The target is a putative GNAT family N-acyltransferase from Actinomycetes. Its site in this work was the exposed, largely hydrophobic face of a helix near the N-terminus, together with the acidic stretch that follows it and a neighbouring patch of leucine, proline and histidine.

Target sequence: MVTVELASDALERALVFTIRGAVFVAEQQVPVDEEPDSRDRDADHLLARLDGSPVGTGRMVVEGEQGLLGRLAVLPHARGTGAGKALVDGLEERAAKRGLAVVELHAQLHARGFYERLGYAAHGERFLEAGIPHLHMRKEL

Starting minibinder, 76 residues: DDDDDDDDLLDDLDDDEEIVKFLKKKGIDLKKLKKKSAKYLIKAFKKEGLKLSKEDIKYIKKEYIKNLKKMVKFLQ

Predicted complex (target, then binder):
């Protein structure tokens, strides 16, 4: 059973980074100095658990009147369990609680279908982020 | 802060044959990965201003190693 909760205390916030570290730093080899950024301190971070074990995370950053979703990471063994969808749903719920009407994200091209099934629509031009093609995608809440 | 003091945080990685084999296949230096991982966690905790007890740090170390073991096992 997948559950998603706000990471609110110091230990839960540290668990967020154990998952980001495994997925982004170890698996994807994102540079250590680039993975954590200045937006982390004030962002909402969610922690997904599969049968009680932390397996996934995502964050929402408030940008004016919109929420910017990012840092979506699920450990490989928990992919395909619905954890990614549950994280996105939870981040949207956080944005709604903050009174935000729109959420935005930067999707790699291969993830377009996943987000379209969740009600996101691509807009604007493709762009490069870290040398990888991305789409702007948004959803009205 | 001297990064050499943090090498011991992830020494348990040496004991996992599946992780050692996977890293060798990928051409990844285990010593470098251990240093990089420890540096990452410490830097992230400092940026966040997290106040973690010694007990919390031990738990987080175990969780990180568990995450790496599961990742390697699944991706093989």
């Amino acid at each position: 059973m997948v559950t998603v909760e706000l990471a609110s205390d110091a230990l839960e916030r540290a668990l967020v980074f154990t998952i980001r570290g495994a997925v982004f730093v170890a698996e994807q080899q994102v540079p250590v100095d680039e993975e954590p950024d200045s937006r982390d301190r004030d962002a909402d971070h969610l922690l997904a658990r599969l049968d009680g074990s932390p397996v996934g995370t995502g964050r929402m950053v408030v940008e004016g009147e919109q929420g910017l979703l990012g840092r979506l990471a699920v450990l490989p063994h928990a992919r395909g369990t619905g954890a990614g969808k549950a994280l996105v749903d939870g981040l949207e719920e956080r944005a709604a609680k903050r009174g935000l009407a729109v959420v935005e994200l930067h999707a790699q091209l291969h993830a377009r279908g996943f987000y379209e099934r969740l009600g996101y629509a691509a807009h604007g031009e493709r762009f490069l982020e870290a040398g990888i093609p991305h789409l702007h995608m948004r959803k009205e809440l | 802060d001297d990064d050499d003091d943090d090498d011991d945080l992830l020494d348990d990685l040496d004991d996992d044959e599946e992780i050692v084999k996977f890293l060798k296949k990928k051409g990844i230096d285990l010593k470098k990965l251990k240093k990089k991982s420890a540096k990452y966690l410490i830097k992230a905790f400092k940026k966040e201003g997290l106040k973690l007890s010694k007990e919390d740090i031990k738990y987080i170390k175990k969780e990180y190693i568990k995450n790496l073991k599961k990742m390697v096992k699944f991706l093989q």

All structures and outcomes here are computed predictions, with no affinity measurements behind them.

The starting binder mainly used its third and fourth helices. On helix 3, Tyr40, Leu41 and Ala44 gathered around the target's Phe17, while Glu48 formed a salt bridge with the target's Arg13. Helix 4 ran from the target's Leu11 to its Pro76 and His77. Each variant was made from the best design so far, which I call the template, and replacements always refer to the binder.

The first variant carried K70S, and the modelled interface improved. Lys70, on binder helix 4, had simply rested against the target's His77. Serine kept that contact and added a hydrogen bond, suggesting that a short polar group suited the histidine better than a long, flexible cation. This variant became the template.

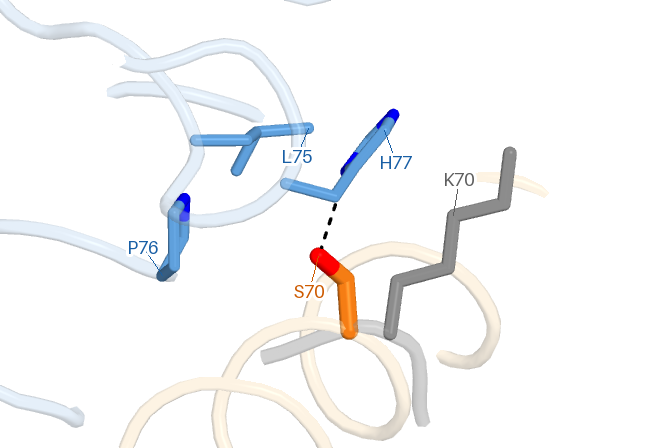
K70S beside target Leu75, Pro76 and His77, with the old side chain in gray, the new one in orange and target residues in blue. Each close-up shows one of several predicted models, with close polar atoms joined by dashes; the text goes by what most predictions agree on, which may be fewer bonds.

Next came K47D, N67A and M71V, which together improved the modelled interface. On helix 3, Asp47 kept a hydrogen bond to the target's Arg41, made through the binder's backbone. On helix 4, Ala67 stayed against target Leu75 but gave up a hydrogen bond to the backbone of target Thr18. Val71 retained the target's Ala22, Glu27 and Pro76 and exchanged Val23 for Ala26. Compact side chains may have let helix 4 sit more comfortably, though no single replacement could be credited. All three were carried forward.

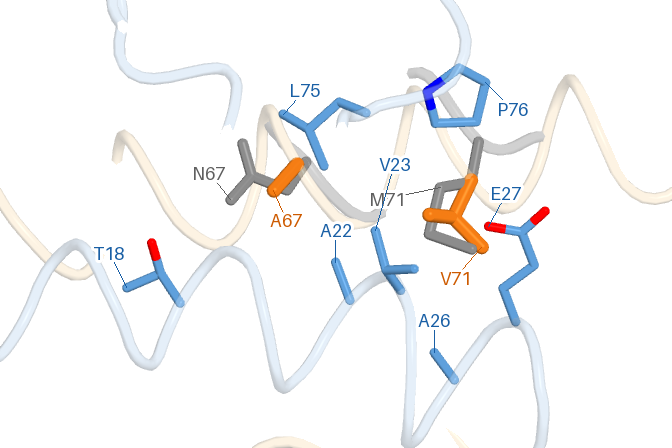
M71V and N67A with target Thr18, Ala22, Val23, Ala26, Glu27, Leu75 and Pro76.

With S37F, E63I and F74A, the modelled interface deteriorated. The binder's new Phe37 reached from helix 3 to target Gly21 and Ala22, where serine had only grazed Ala26. On helix 4, Ile63 still met target Leu15 and Pro54, and Ala74 still met target Pro76. However, binder Tyr40, Lys43 and Tyr64 all lost some packing, so the new contacts may have come at the expense of existing ones.

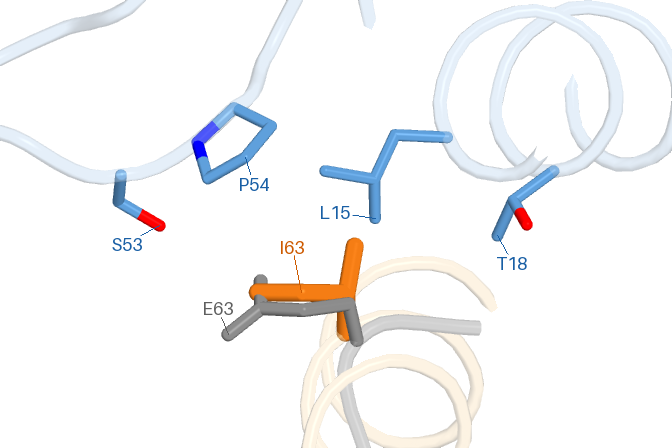
E63I near target Leu15, Thr18, Ser53 and Pro54.

Combining Y40E, A44V and L75K made the modelled interface deteriorate sharply. The binder's Tyr40 had lain across target Phe17, Arg20, Gly21, Val25, Val32 and Pro36 while hydrogen bonding to Glu35. Glutamate retained only Val32 and brought negative charge into an acidic region. Binder Val44 added target Pro36 to its Phe17 contact, and Lys75, near the binder's C-terminus, lost leucine's contact with target Glu27. Removing the tyrosine was the likeliest cause, although it was not tested alone.

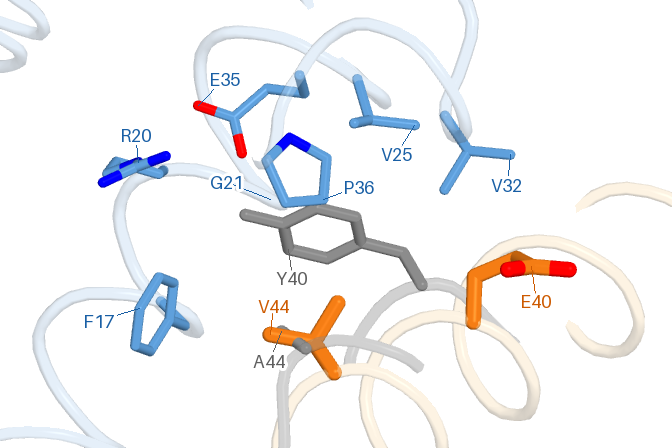
Y40E and A44V among target Phe17, Arg20, Gly21, Val25, Val32, Glu35 and Pro36.

The modelled interface deteriorated with the single replacement D15L. This position on binder helix 1 had no lasting contact with the target as either aspartate or leucine. Farther off, binder Leu41 lost target Phe17 and Thr18, but nothing local explained the result.

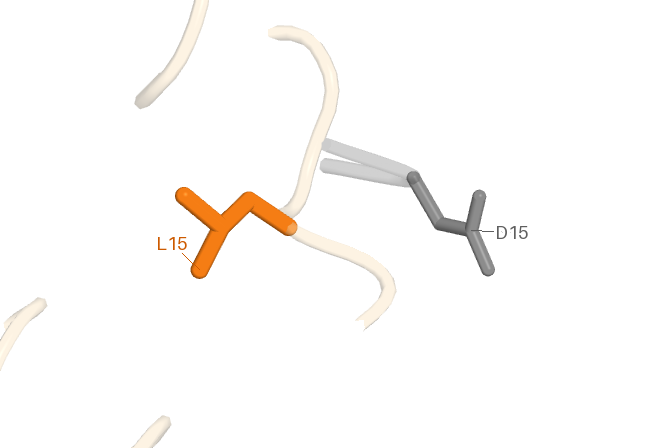
D15L, with the old binder laid onto the new pose and no target residue near enough to draw.

D11S, also on helix 1, likewise led the modelled interface to deteriorate. Neither side chain engaged the target. Binder Leu41 slipped off target Phe17 and binder Leu75 off target Glu27, with no evident link to so distant a replacement.

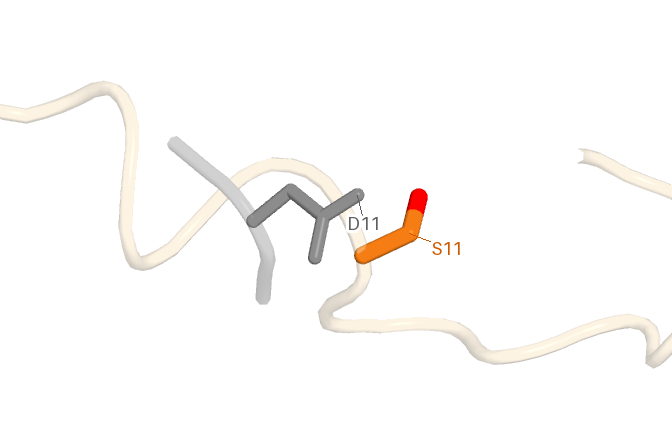
D11S, with no target residue within drawing range.

When Y64L was tried on helix 4, the modelled interface deteriorated. Tyrosine had covered the target's Thr18 and Gly21, whereas leucine reached only Thr18. A glycine leaves a shallow hollow on a helix surface, and a long, flat aromatic side chain probably covered it better than a shorter, branched one.

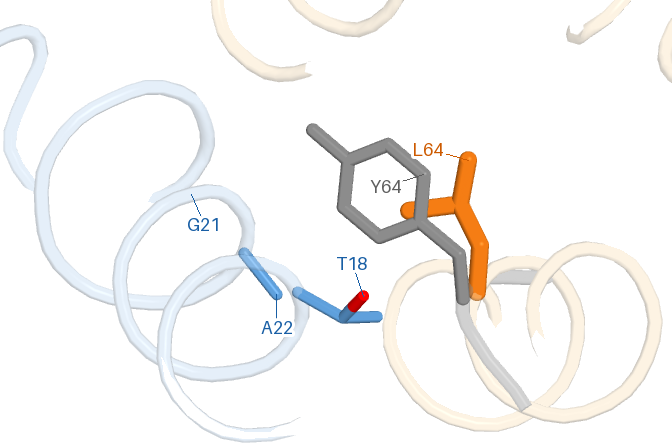
Y64L facing target Thr18, Gly21 and Ala22.

A44F produced a large deterioration in the modelled interface. The small alanine on binder helix 3 had sat against the target's Phe17. Phenylalanine also touched target Arg13 and Ala14, but its neighbours lost out: binder Leu41 left target Phe17 and Thr18, and binder Phe45 left target Ala14. The ring seemed to act as a wedge where the helices needed to lie close.

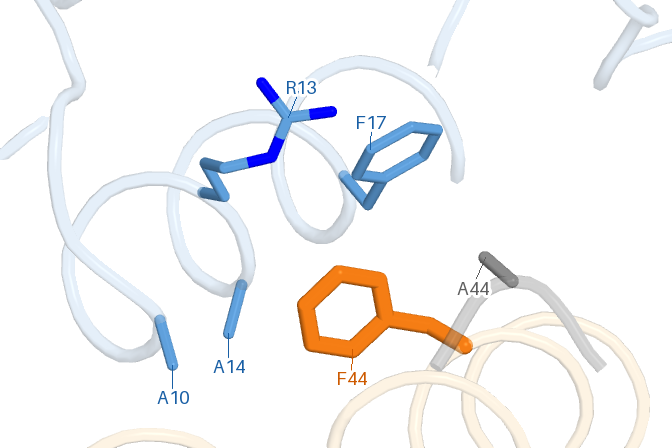
A44F alongside target Ala10, Arg13, Ala14 and Phe17.

The next variant put D56I, L68Q and S70L into helix 4, and the modelled interface deteriorated severely. In the template, Asp56 had touched target Leu11, Leu68 had covered target Ala22, and Ser70 had hydrogen bonded to target His77. The variant could not be placed reliably on the target, so its contacts were unknown. Losing the serine hydroxyl and making a hydrophobic contact polar were both plausible costs.

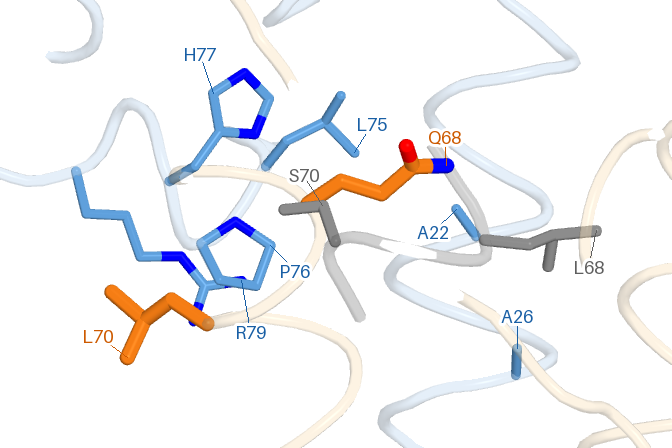
S70L and L68Q, with the variant laid onto the earlier design's pose, near target Ala22, Ala26, Pro76 and His77.

Under A44R, E48D and E63I, the modelled interface deteriorated greatly. Binder Arg44 formed a salt bridge with target Asp40, but shortening binder Glu48 to aspartate removed the one with target Arg13. Binder Ile63 kept the contacts glutamate had made. The binder's Tyr40 and Leu41 both came away from target Phe17, which again suggested that bulk at position 44 disturbed the surrounding packing, even with a complementary charge.

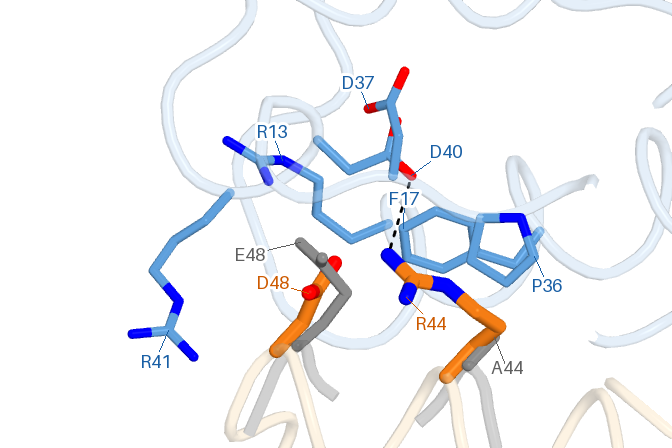
E48D and A44R with target Arg13, Phe17, Pro36, Asp37, Asp40 and Arg41.

L33F and F45L were introduced together on helix 3, and the modelled interface improved. Each kept its partner, with Phe33 on target Ala26 and Leu45 on target Ala14, while binder Glu48 regained a hydrogen bond to the backbone of target Arg41. The ring may have covered Ala26 more fully, or leucine may have eased the fit at Ala14; the contacts did not distinguish these. Both replacements joined the template.

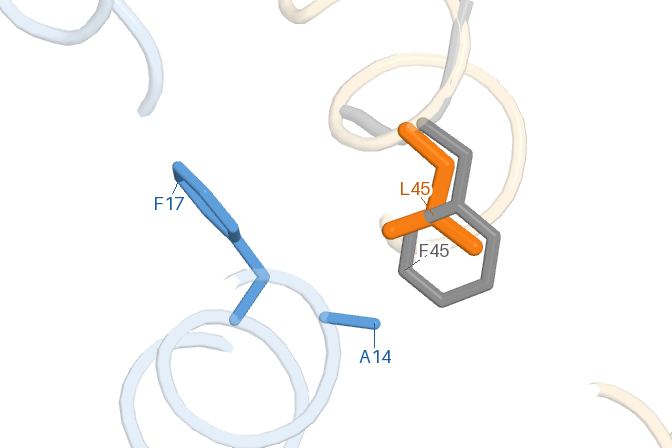
F45L next to target Ala14 and Phe17.

K36R left the modelled interface essentially unchanged. Lys36, on binder helix 3, had lain along target Val25 and Val32 and hydrogen bonded to Gln29. Arginine instead bonded to the backbone of target Val25 and Val30. That looked like an even trade, and the template kept lysine.

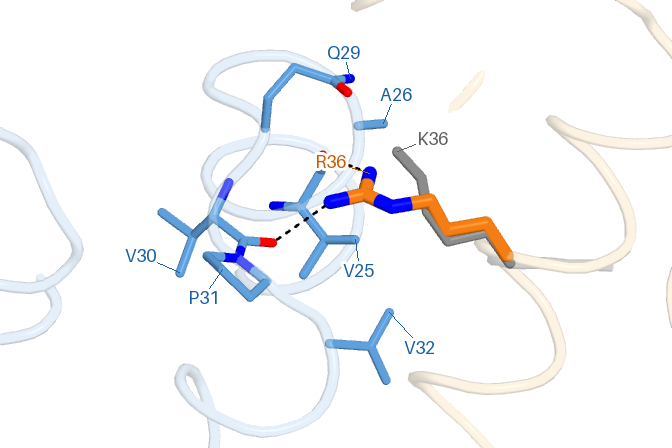
K36R near target Val25, Gln29, Val30 and Val32.

With E48N, the modelled interface held about level. Asparagine lost the salt bridge to target Arg13 but preserved the contact with target Phe17 and the hydrogen bond to the backbone of Arg41. It also removed a negative charge from beside target Asp40, which may have offset the loss. Glu48 stayed in the template.

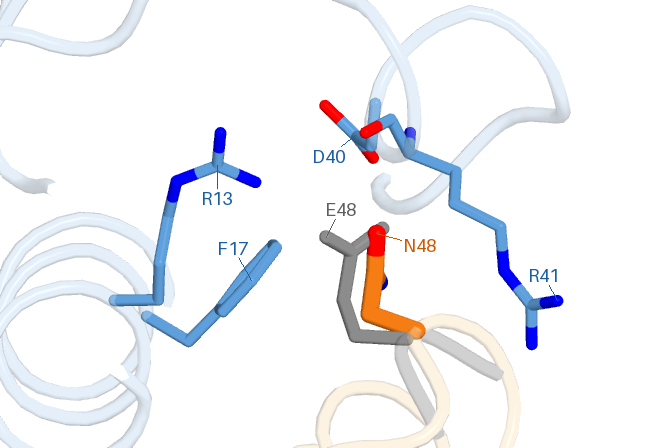
E48N among target Arg13, Phe17, Asp40 and Arg41.

Pairing Y59K with E63I on helix 4 made no appreciable difference to the modelled interface. Lysine kept tyrosine's contact with target Leu11 but not Leu15, while isoleucine met target Leu15 and Pro54 just as glutamate had. E63I was therefore tolerable in this pairing, hinting that its companions mattered more in the earlier variants that contained it. Neither replacement was adopted.

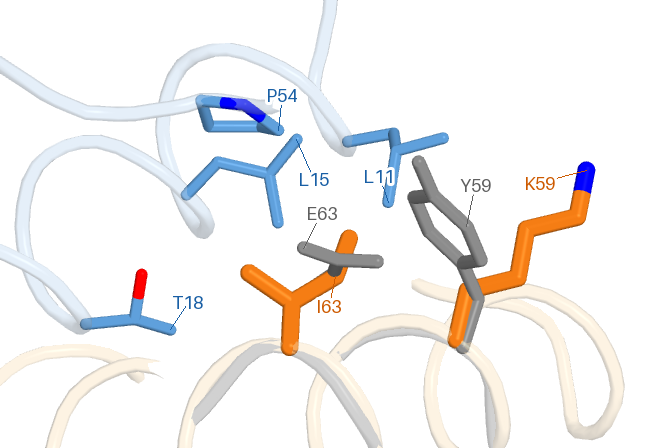
E63I and Y59K opposite target Leu11, Leu15, Thr18 and Pro54.

F33H with I60R brought a steep deterioration of the modelled interface. Binder Phe33 had covered target Ala26, and Ile60, on helix 4, had nestled against target Leu11 and Ala14. No dependable arrangement of the complex emerged for the variant. A long, charged arginine would be hard to accommodate on that hydrophobic patch, though the more polar histidine could also have contributed.

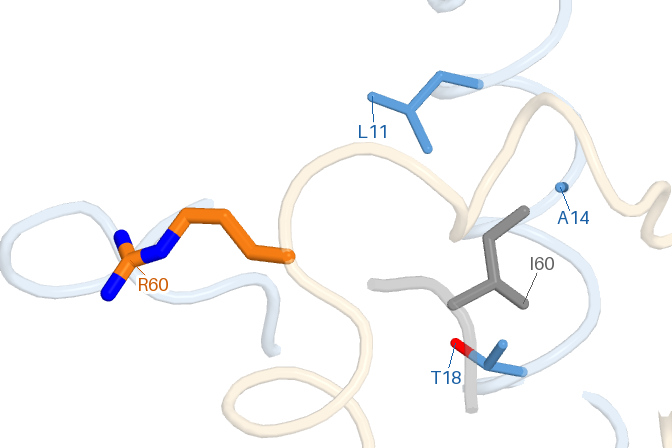
I60R, with the variant laid onto the earlier design's pose, beside target Leu11, Ala14 and Thr18.

After K39P, Y40H and D56E, the modelled interface deteriorated markedly. Binder His40 preserved most of tyrosine's contacts, including the hydrogen bond to target Glu35, and binder Glu56 still touched target Leu11. Pro39 only brushed target Val32, where lysine had packed, and the binder's loop residues Leu50 and Leu52 both lost target Ala14. Proline cannot donate a backbone hydrogen bond, so it may have distorted helix 3, but its effect could not be separated from the others.

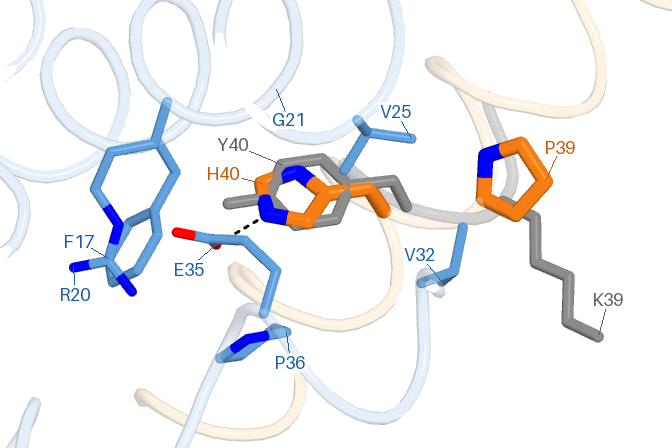
Y40H and K39P with target Phe17, Arg20, Gly21, Val25, Val32, Glu35 and Pro36.

The variant bearing K36W and K39L showed a strongly deteriorated modelled interface. Tryptophan kept target Val32 but lost Val25 and the hydrogen bond to Gln29, while leucine scarcely reached Val32. Lysine offers a flexible hydrocarbon stem with a polar tip, which apparently suited this region better than the more hydrophobic pair.

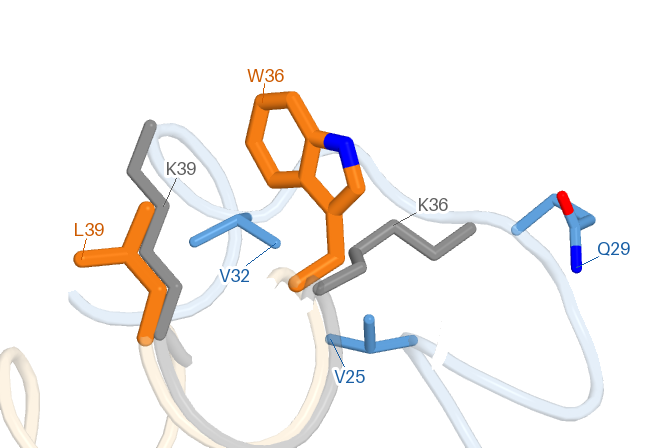
K36W and K39L near target Val25, Gln29 and Val32.

E63L, V71F and F74Y, all on helix 4, caused the modelled interface to deteriorate substantially. Locally there was little sign of trouble: Leu63 added target Thr18, Phe71 exchanged target Ala26 for Val23, and Tyr74 exchanged target Glu27 for His77. On binder helix 3, however, Tyr40 and Leu41 stopped packing against target Phe17, although Tyr40 gained a hydrogen bond to its backbone. Extra bulk under one helix may have shifted the other.

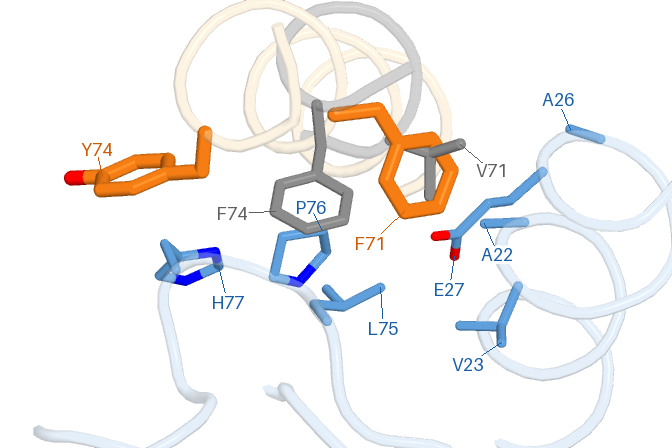
V71F and F74Y with target Ala22, Val23, Ala26, Glu27, Pro76 and His77.

Y64L was tried again, now on the template containing Phe33 and Leu45, and the modelled interface deteriorated heavily. As before, leucine held target Thr18 and lost Gly21. This time binder Lys36 also lost its hydrogen bond to target Gln29, and binder Leu41 and Lys43 left target Thr18 and Asp33, respectively. A setback on both templates strengthened the case for tyrosine here.

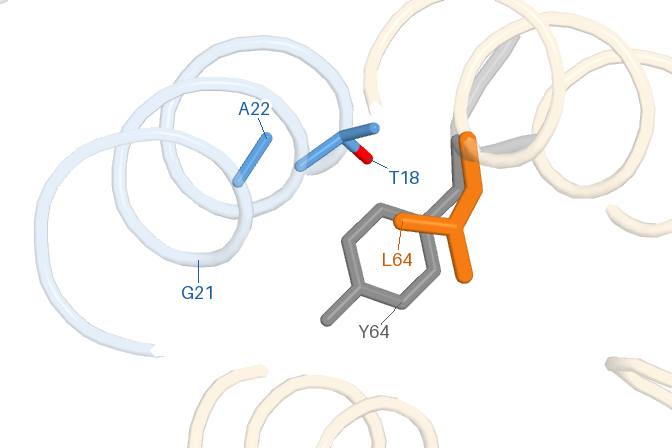
Y64L beside target Thr18, Gly21 and Ala22.

The best design overall was thus the template carrying L33F, F45L, K47D, N67A, K70S and M71V. Its interface was confidently predicted and, in the models, greatly improved over the start.

Final sequence: DDDDDDDDLLDDLDDDEEIVKFLKKKGIDLKKFKKKSAKYLIKALKDEGLKLSKEDIKYIKKEYIKALKSVVKFLQ

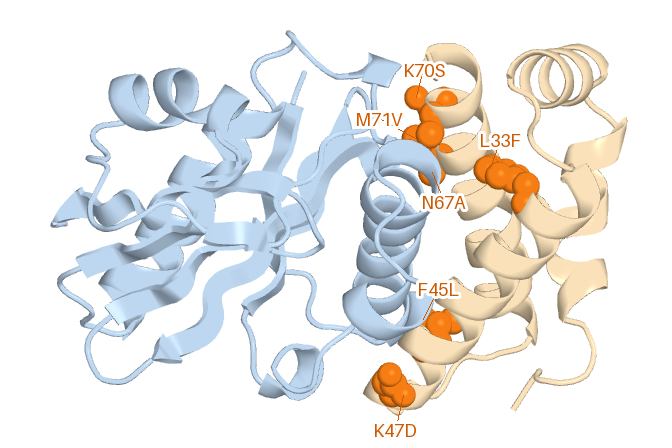
The whole final complex, with the target in pale blue, the binder in pale orange and side chains that differ from the start as orange spheres.

For anyone designing against this target, the predictions favored close packing along its helix from Ala10 to Ala26, especially around Phe17 and Gly21. On binder helix 3, that meant tyrosine at 40, spanning the hydrophobic surface and bonding to target Glu35, with leucine at 41 and a small alanine at 44. On helix 4, the clearest evidence supported tyrosine at 64 over target Gly21 and serine at 70 beside target His77. Grouped replacements pointed, less firmly, to phenylalanine at 33 with leucine at 45, hydrophobic residues at 60 and 68, and compact ones at 67 and 71. Binder position 36 accepted lysine or arginine, and 48 accepted glutamate or asparagine, so the salt bridge to target Arg13 appeared dispensable.

The predictions disfavored bulk at binder position 44 and leucine at 64. They also went against combinations that put charge at 40 or 60, proline in helix 3, hydrophobic residues at both 36 and 39, or a large ring at 71. New contacts did not rescue variants that loosened the packing around the target's Phe17.